The target is a FeoA family protein from Senegalimassilia.

Target sequence: MGEYMLLSELARGQAGVVEAVHGEGSVRRHLLDMGLTPNAVVTLQKTAPMGDPIQVTVRGYELTLRLSEADNVLVRALDPQDRPDAPAGADAAHSQADAGTAAAPAA

Starting nanobody, numbered sequentially rather than by an antibody scheme: QVQLQESGGGLVQAGGSLRLSCAVSGSTFGIFFLGWYRQAPGKQREFVASIVNGEKIVYRDSVKGRFTISRDNAKNTVYLQMNSLKPEDTAVYYCNAEREDEYDPYESISYWGQGTQVTVSS

A model of the two together, with the target as the first chain:
Amino acid sequence: MGEYMLLSELARGQAGVVEAVHGEGSVRRHLLDMGLTPNAVVTLQKTAPMGDPIQVTVRGYELTLRLSEADNVLVRALDPQDRPDAPAGADAAHSQADAGTAAAPAA
Amino acid sequence: QVQLQESGGGLVQAGGSLRLSCAVSGSTFGIFFLGWYRQAPGKQREFVASIVNGEKIVYRDSVKGRFTISRDNAKNTVYLQMNSLKPEDTAVYYCNAEREDEYDPYESISYWGQGTQVTVSS
Repeated sequence: MGEYMLLSELARGQAGVVEAVHGEGSVRRHLLDMGLTPNAVVTLQKTAPMGDPIQVTVRGYELTLRLSEADNVLVRALDPQDRPDAPAGADAAHSQADAGTAAAPAA
Repeated sequence: QVQLQESGGGLVQAGGSLRLSCAVSGSTFGIFFLGWYRQAPGKQREFVASIVNGEKIVYRDSVKGRFTISRDNAKNTVYLQMNSLKPEDTAVYYCNAEREDEYDPYESISYWGQGTQVTVSS
């Protein structure tokens, strides 16, 4: 399984699966209403030049979050290799997440 | 309903260690999050580490490898072992627990301790 971490700390292009959302009162409700629900896959797409806010993709749409909001979302990071590393060969690192889509096969 | 009491803070030199404790009392049924936040002077409170659903451990990147969160269920106590402390770790450390609202799973109820001061001198 992948590593558990904060949504705010995913690398650009890294995806994670929402494990839990915490926060007081309506903060949790807001995040859940935006689609950051358990088992949803979320991908960090962009970070503003100052590092905050961030833009993520979830459920097919893009959502902008402050880091303080994203700190409330706990994810299990999806390892690009959590697919197929593929024992075949140096596995290759070969393994960019993007290439993963094309390269799932390299496994 | 839930009461949290931190202890173990203090003054320590850089490179040193401290162990924080948080005693959890009251009705603990349904608690899904137990963890630690910290707040340095003039800054917003920030997440440090947590245990989610009793087993999933999450750390902020800046403390990974130096801090260890653990729980003793028999004592209803959560611990934060802090090693290799740095001046930037200086803050008031707060224990936090969260439980889903019984009637609305989209809401949660959060409980906070009063905090314990950790000061790391160079």

All structures and binding changes described here are computed predictions, not measurements.

Is the predicted effect of Y106I, in the binder's CDR3, enhancing, neutral or detrimental? Strongly detrimental. Y106 lies against target R29 and L32 and has a backbone hydrogen bond to target R28. With isoleucine, the binder cannot be placed reliably, perhaps because a side chain branching next to the backbone suits this loop poorly. The starting sequence remains the working design.

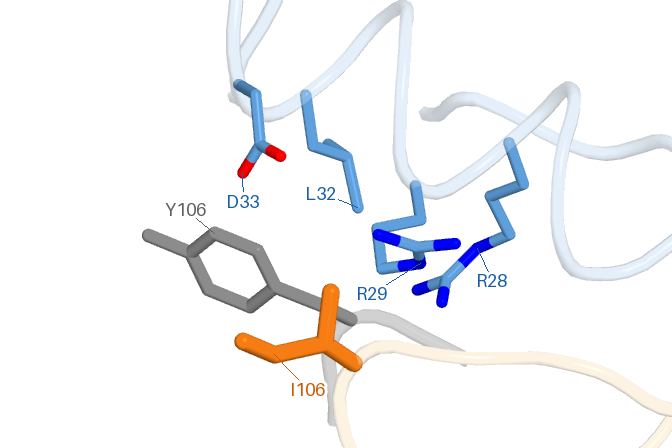
Y106I, with the old side chain in gray, the new one in orange, and target R28, R29, L32 and D33 in blue. Only one of the repeated predictions is pictured each time, with dashes for its possible hydrogen bonds; the text goes by what most predictions agree on, which may be fewer bonds.

Should we expect P105K, next door in CDR3, to leave binding intact or change it? Leave it about intact. Proline and lysine make the same backbone hydrogen bond to target R28, which needs no particular side chain. The working design keeps proline.

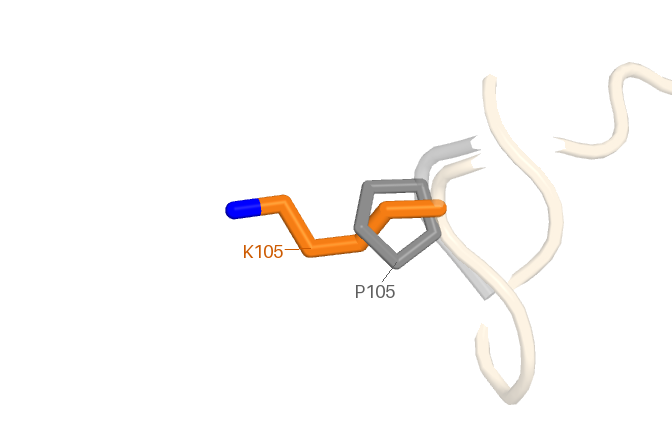
P105K, with no target residue near enough to draw.

Does S108I in CDR3 enhance predicted binding? No, it reduces it. S108 hydrogen-bonds to the backbone of target G23 and rests against target R28. Isoleucine is larger and has no hydroxyl, either of which may explain why the variant's placement is uncertain. Serine stays.

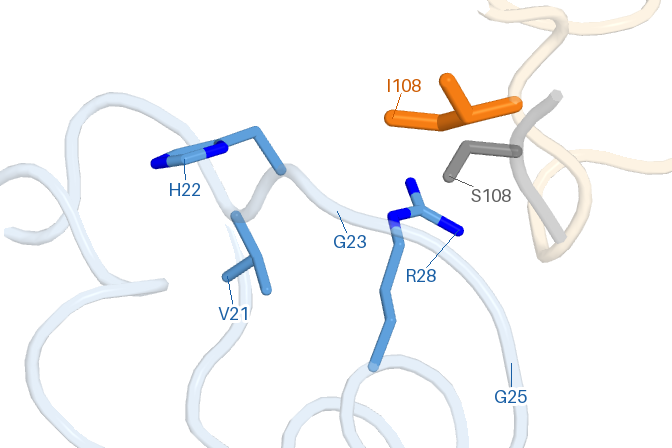
S108I beside target V21, H22, G23, G25 and R28.

How should we classify S108Y, at the same position? As strongly detrimental to predicted affinity. No dependable binding arrangement emerges. Tyrosine has a hydroxyl, but carries it on a large ring that probably cannot fit where serine meets target G23 and R28. The mutation is dropped.

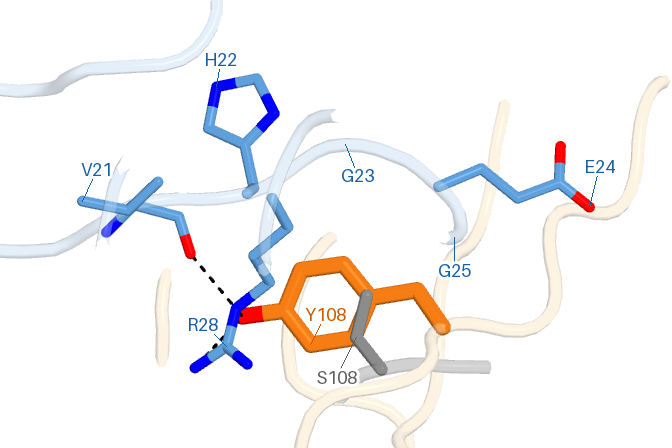
S108Y among target V21, H22, G23, E24, G25 and R28.

Should we expect Y106N in CDR3 to change binding? Yes, for the better. Asparagine keeps the backbone hydrogen bond to target R28 and the contact with L32, while tyrosine's packing against target R29 gives way to a hydrogen bond between the two backbones. The smaller, polar residue may let the loop settle more favorably. Y106N enters the working design.

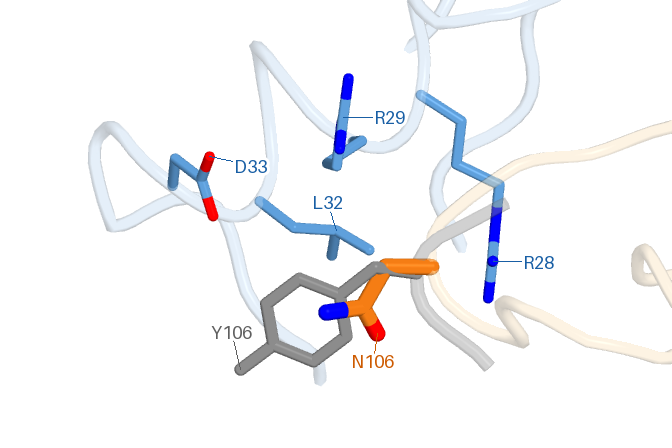
Y106N with target R28, R29, L32 and D33.

Does E107G in CDR3 enhance modelled binding? No, it is essentially unaltered. E107 forms a salt bridge with target R29, whereas glycine only grazes target R28. Binder E100 also loses its salt bridge to R28, and binder N106 its backbone bond to R29. The contacts do not explain why these losses cost so little. The mutation is not kept.

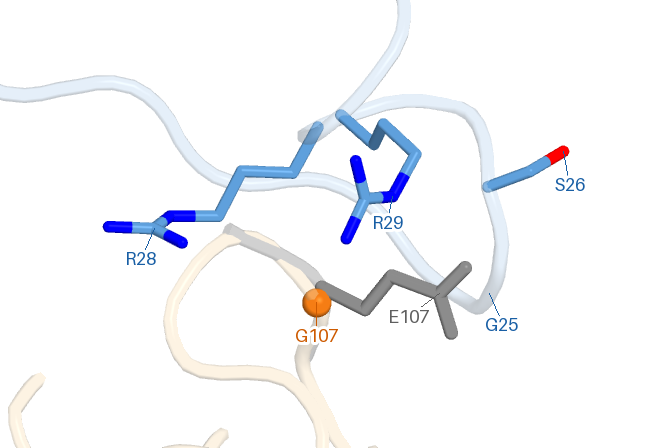
E107G near target G25, S26, R28 and R29.

Is F33W, in CDR1, enhancing, neutral or detrimental for predicted affinity? Detrimental. Both rings lie against target H22, so the larger one gains no partner, and binder N106 loses its backbone bond to target R29. The extra bulk may shift how the binder sits. Phenylalanine stays.

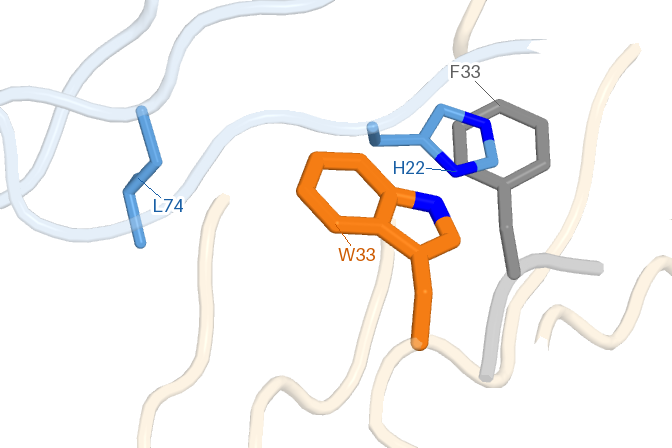
F33W beside target H22 and L74.

Is V58R, in CDR2, expected to preserve binding or change it? Change it, much for the worse. V58 nestles among target Y4, M5, L6 and L74, a largely hydrophobic patch. The arginine variant has no reliable placement, plausibly because a long, charged side chain is hard to bury there. The working design retains valine.

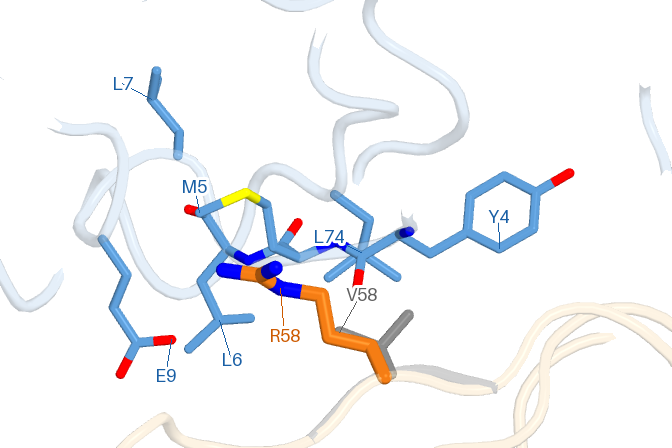
V58R, overlaid on the earlier design's pose, with target Y4, M5, L6, L7, E9 and L74.

Does N106V in CDR3 strengthen predicted binding? No, it weakens it greatly. Valine keeps the backbone bonds to target R28 and R29 and touches R29 and L32, so the local contacts do not explain the drop, although binder V58 loses contact with target L6. Valine and isoleucine both branch at the beta carbon, unlike tyrosine and asparagine, which suggests that such branching is unwelcome here. Asparagine stays.

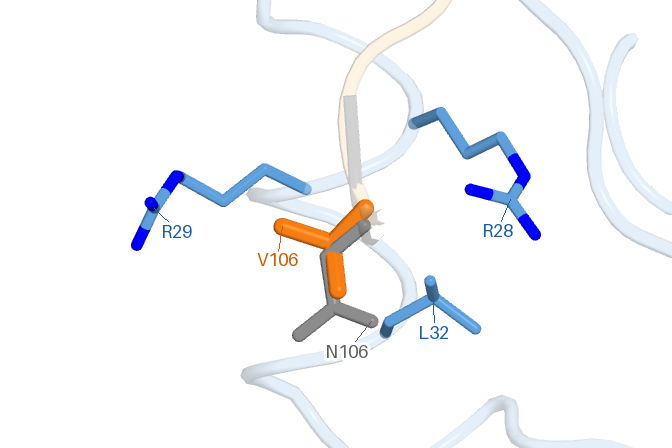
N106V with target R28, R29 and L32.

How should we classify the computed effect of E98G, in CDR3, on affinity? Detrimental. E98 lies against target H22 and G23, hydrogen-bonding to the histidine and to the glycine's backbone. G98 makes no lasting contact, and losing those polar links is the likely cost. Glutamate is retained.

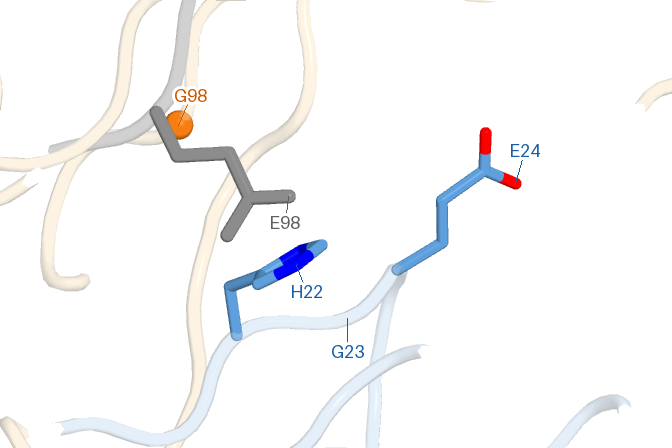
E98G near target H22, G23 and E24.

Should we expect S50F, in CDR2, to leave binding intact? No, expect it to be much worse. S50 only brushes target L74, and with phenylalanine the complex is no longer predicted with confidence. A light contact need not mean spare room, and the ring may crowd the interface. Serine stays.

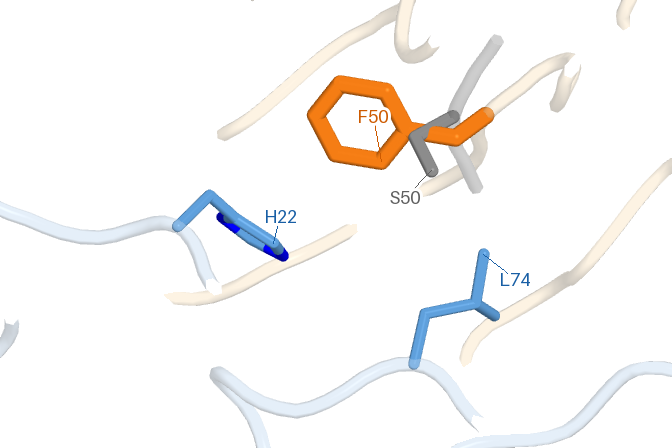
S50F beside target H22 and L74.

Do F32D in CDR1 and S110K in CDR3 together enhance predicted binding? No, they reduce it sharply. F32 rests on target H22 and S110 on target E24. A lysine near that glutamate could in principle form a salt bridge, but the variant's placement is too uncertain to show one. This trial cannot divide the blame, and neither mutation is kept.

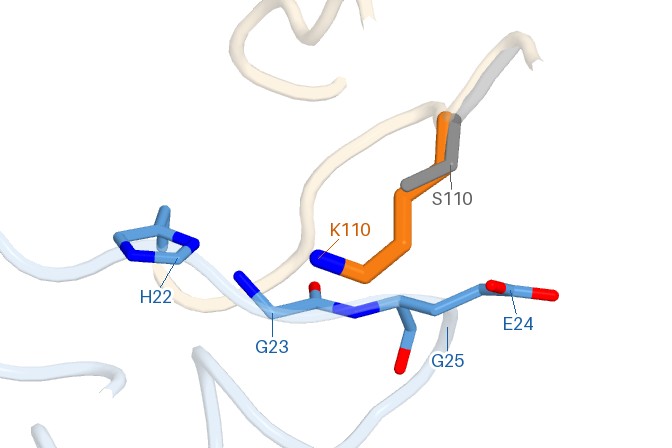
S110K, overlaid on the earlier design's pose, with target H22, G23, E24 and G25.

Is the pairing of I57W in CDR2 with E98Y in CDR3 enhancing, neutral or detrimental? Detrimental to modelled affinity. I57 skims target Y4, while tryptophan finds no steady partner. Y98 lies along target H22, G23 and E24 but lacks glutamate's hydrogen bonds. Binder V58 also parts from target L6, and binder S110 from target E24. A cost from the missing hydrogen bonds would agree with E98G, though I57W may contribute. Both are discarded.

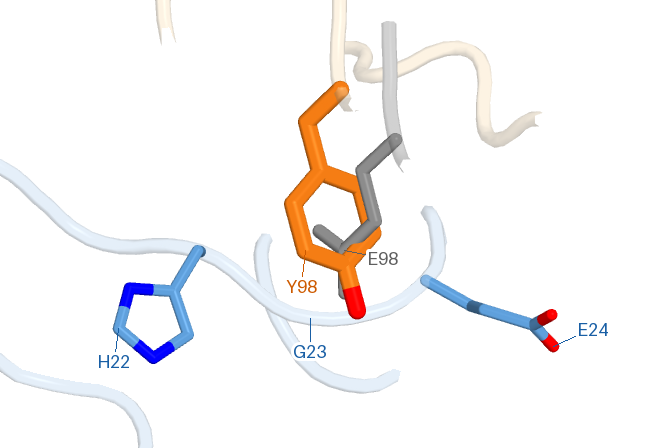
E98Y with target H22, G23 and E24.

Should we expect K56I in CDR2 plus E107Y in CDR3 to leave binding intact or change it? Change it, for the better. K56 touches target Y4 and E19, while isoleucine keeps only Y4, a suitable partner for a nonpolar side chain. Position 107 trades its salt bridge with target R29 for packing against target G25 and S26, where glycine's exposed backbone may suit a flat ring. Binder F32 gains contact with target R28, and binder N106 loses its backbone bond to that arginine. Neither mutation can be credited alone, and both join the working design.

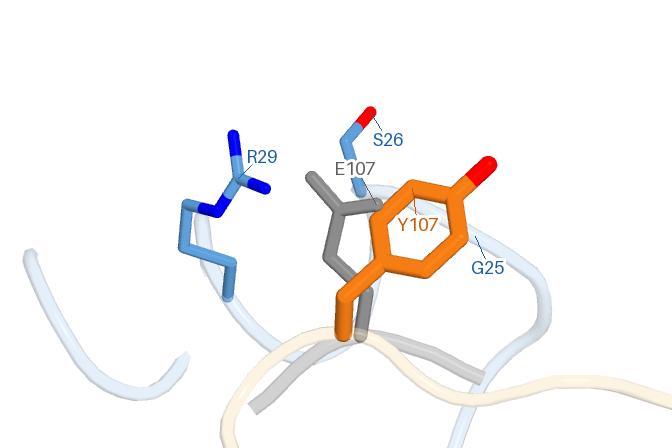
E107Y beside target G25, S26 and R29.

Do F29D and F32D, both in CDR1, enhance predicted binding? No, they reduce it. Position 29 has no stable target contact before or after. F32 leans on target H22 and R28, and aspartate holds neither. Binder E98 also loses its hydrogen bond to H22, while binder I56 gains contact with target E19. The contacts point toward the loss of the F32 ring, though this trial does not isolate it. Both phenylalanines stay.

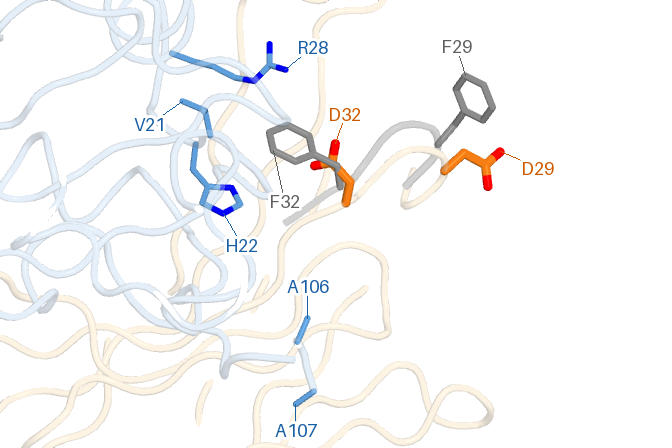
F32D and F29D with target V21, H22, R28, A106 and A107.

How should we classify S108T, in CDR3, for predicted affinity? Enhancing. In the working design, S108 now shares a backbone-to-backbone hydrogen bond with target G25 and touches target R28. Threonine keeps that bond and packs against target G23 and E24 instead. The gain comes even though binder D104 loses its salt bridge to target R29, and binder N106 loses its backbone bond to R29 and its contact with target L32. Given the isoleucine and tyrosine results on the starting design, this site seems to favor a small side chain with a hydroxyl. S108T is carried forward.

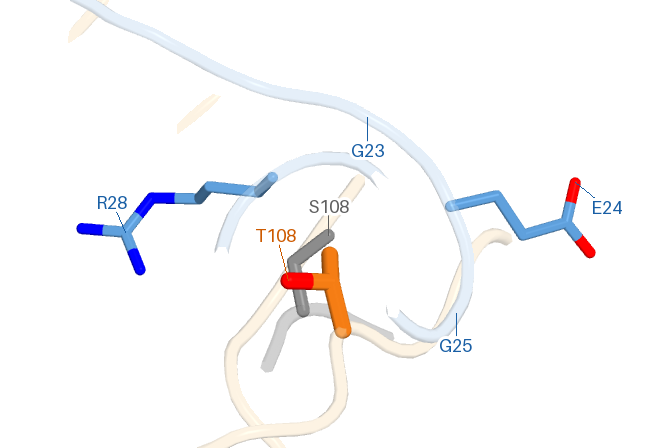
S108T among target G23, E24, G25 and R28.

Is R99M, in CDR3, expected to change binding? No, it leaves it about the same. Neither arginine nor methionine engages the target steadily, which probably explains why removing the charge matters little. The working design keeps arginine.

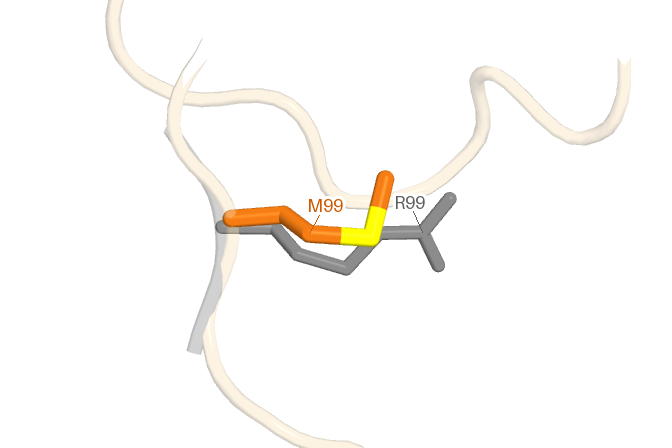
R99M, with no target residue close enough to show.

Does I56Y in CDR2 enhance computed binding? No, it reduces it greatly. Tyrosine keeps isoleucine's contact with target Y4 and adds one with target E19, so the contacts do not account for the loss. The site may accommodate lysine or isoleucine more easily than a broad, rigid ring. Isoleucine stays.

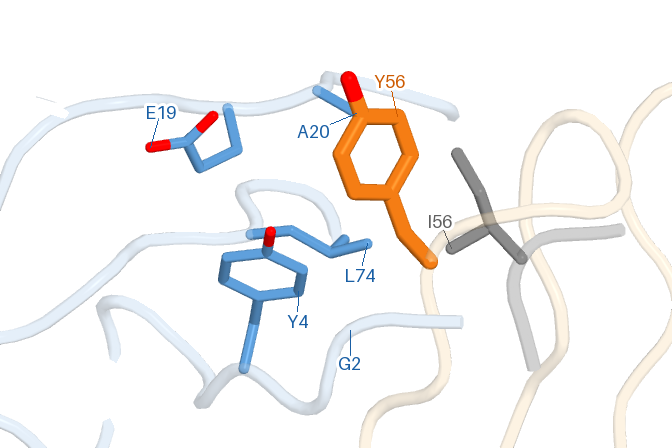
I56Y near target G2, Y4, E19, A20 and L74.

Is F29D alone, in CDR1, enhancing, neutral or detrimental for predicted affinity? Neutral. Neither residue makes a lasting target contact. This suggests that F32D caused the loss when the two were paired, although the working design has since gained S108T. F29D is not adopted.

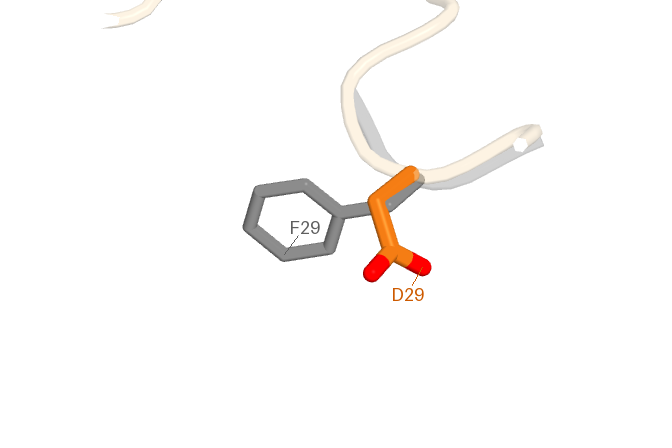
F29D, with no target residue within drawing range.

The best design overall carries K56I, Y106N, E107Y and S108T. It is predicted to bind far better than the starting nanobody, and its interface is modelled with confidence.

Final sequence: QVQLQESGGGLVQAGGSLRLSCAVSGSTFGIFFLGWYRQAPGKQREFVASIVNGEIIVYRDSVKGRFTISRDNAKNTVYLQMNSLKPEDTAVYYCNAEREDEYDPNYTISYWGQGTQVTVSS

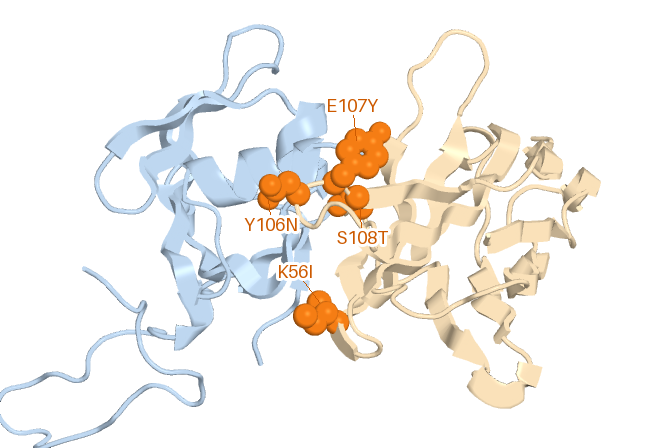
The whole final complex, with the target in pale blue, the binder in pale orange and the side chains that differ from the start as orange spheres.

Against this target, the predictions favor a close nonpolar fit over the patch formed by target Y4, M5, L6 and L74. A compact valine at binder position 58 spans it, supported by binder F47, V52 and I56. Nearby, binder R60 forms salt bridges with target E9 and D71, and binder K64 with target E3, although no trial tests these.

Along target H22 to G25, the predictions favor phenylalanines at binder positions 32 and 33, a hydrogen-bonding glutamate at 98 and a small hydroxyl-bearing residue at 108, preferably threonine. Binder Y107 and S110 also cover this stretch, with Y107 supported only in combination with I56. Beside target R29, asparagine is the best residue tried at binder position 106. Binder E100 pairs with target R28, while salt bridges to R29 appear dispensable.

The predictions argue against beta-branched hydrophobic residues at binder position 106, isoleucine or tyrosine at 108, arginine at 58, aromatic rings at 50 or 56, a larger ring at 33, and removal of the E98 side chain or, probably, the F32 ring. Positions 29, 99 and 105 tolerate the mutations tried but gain nothing from them.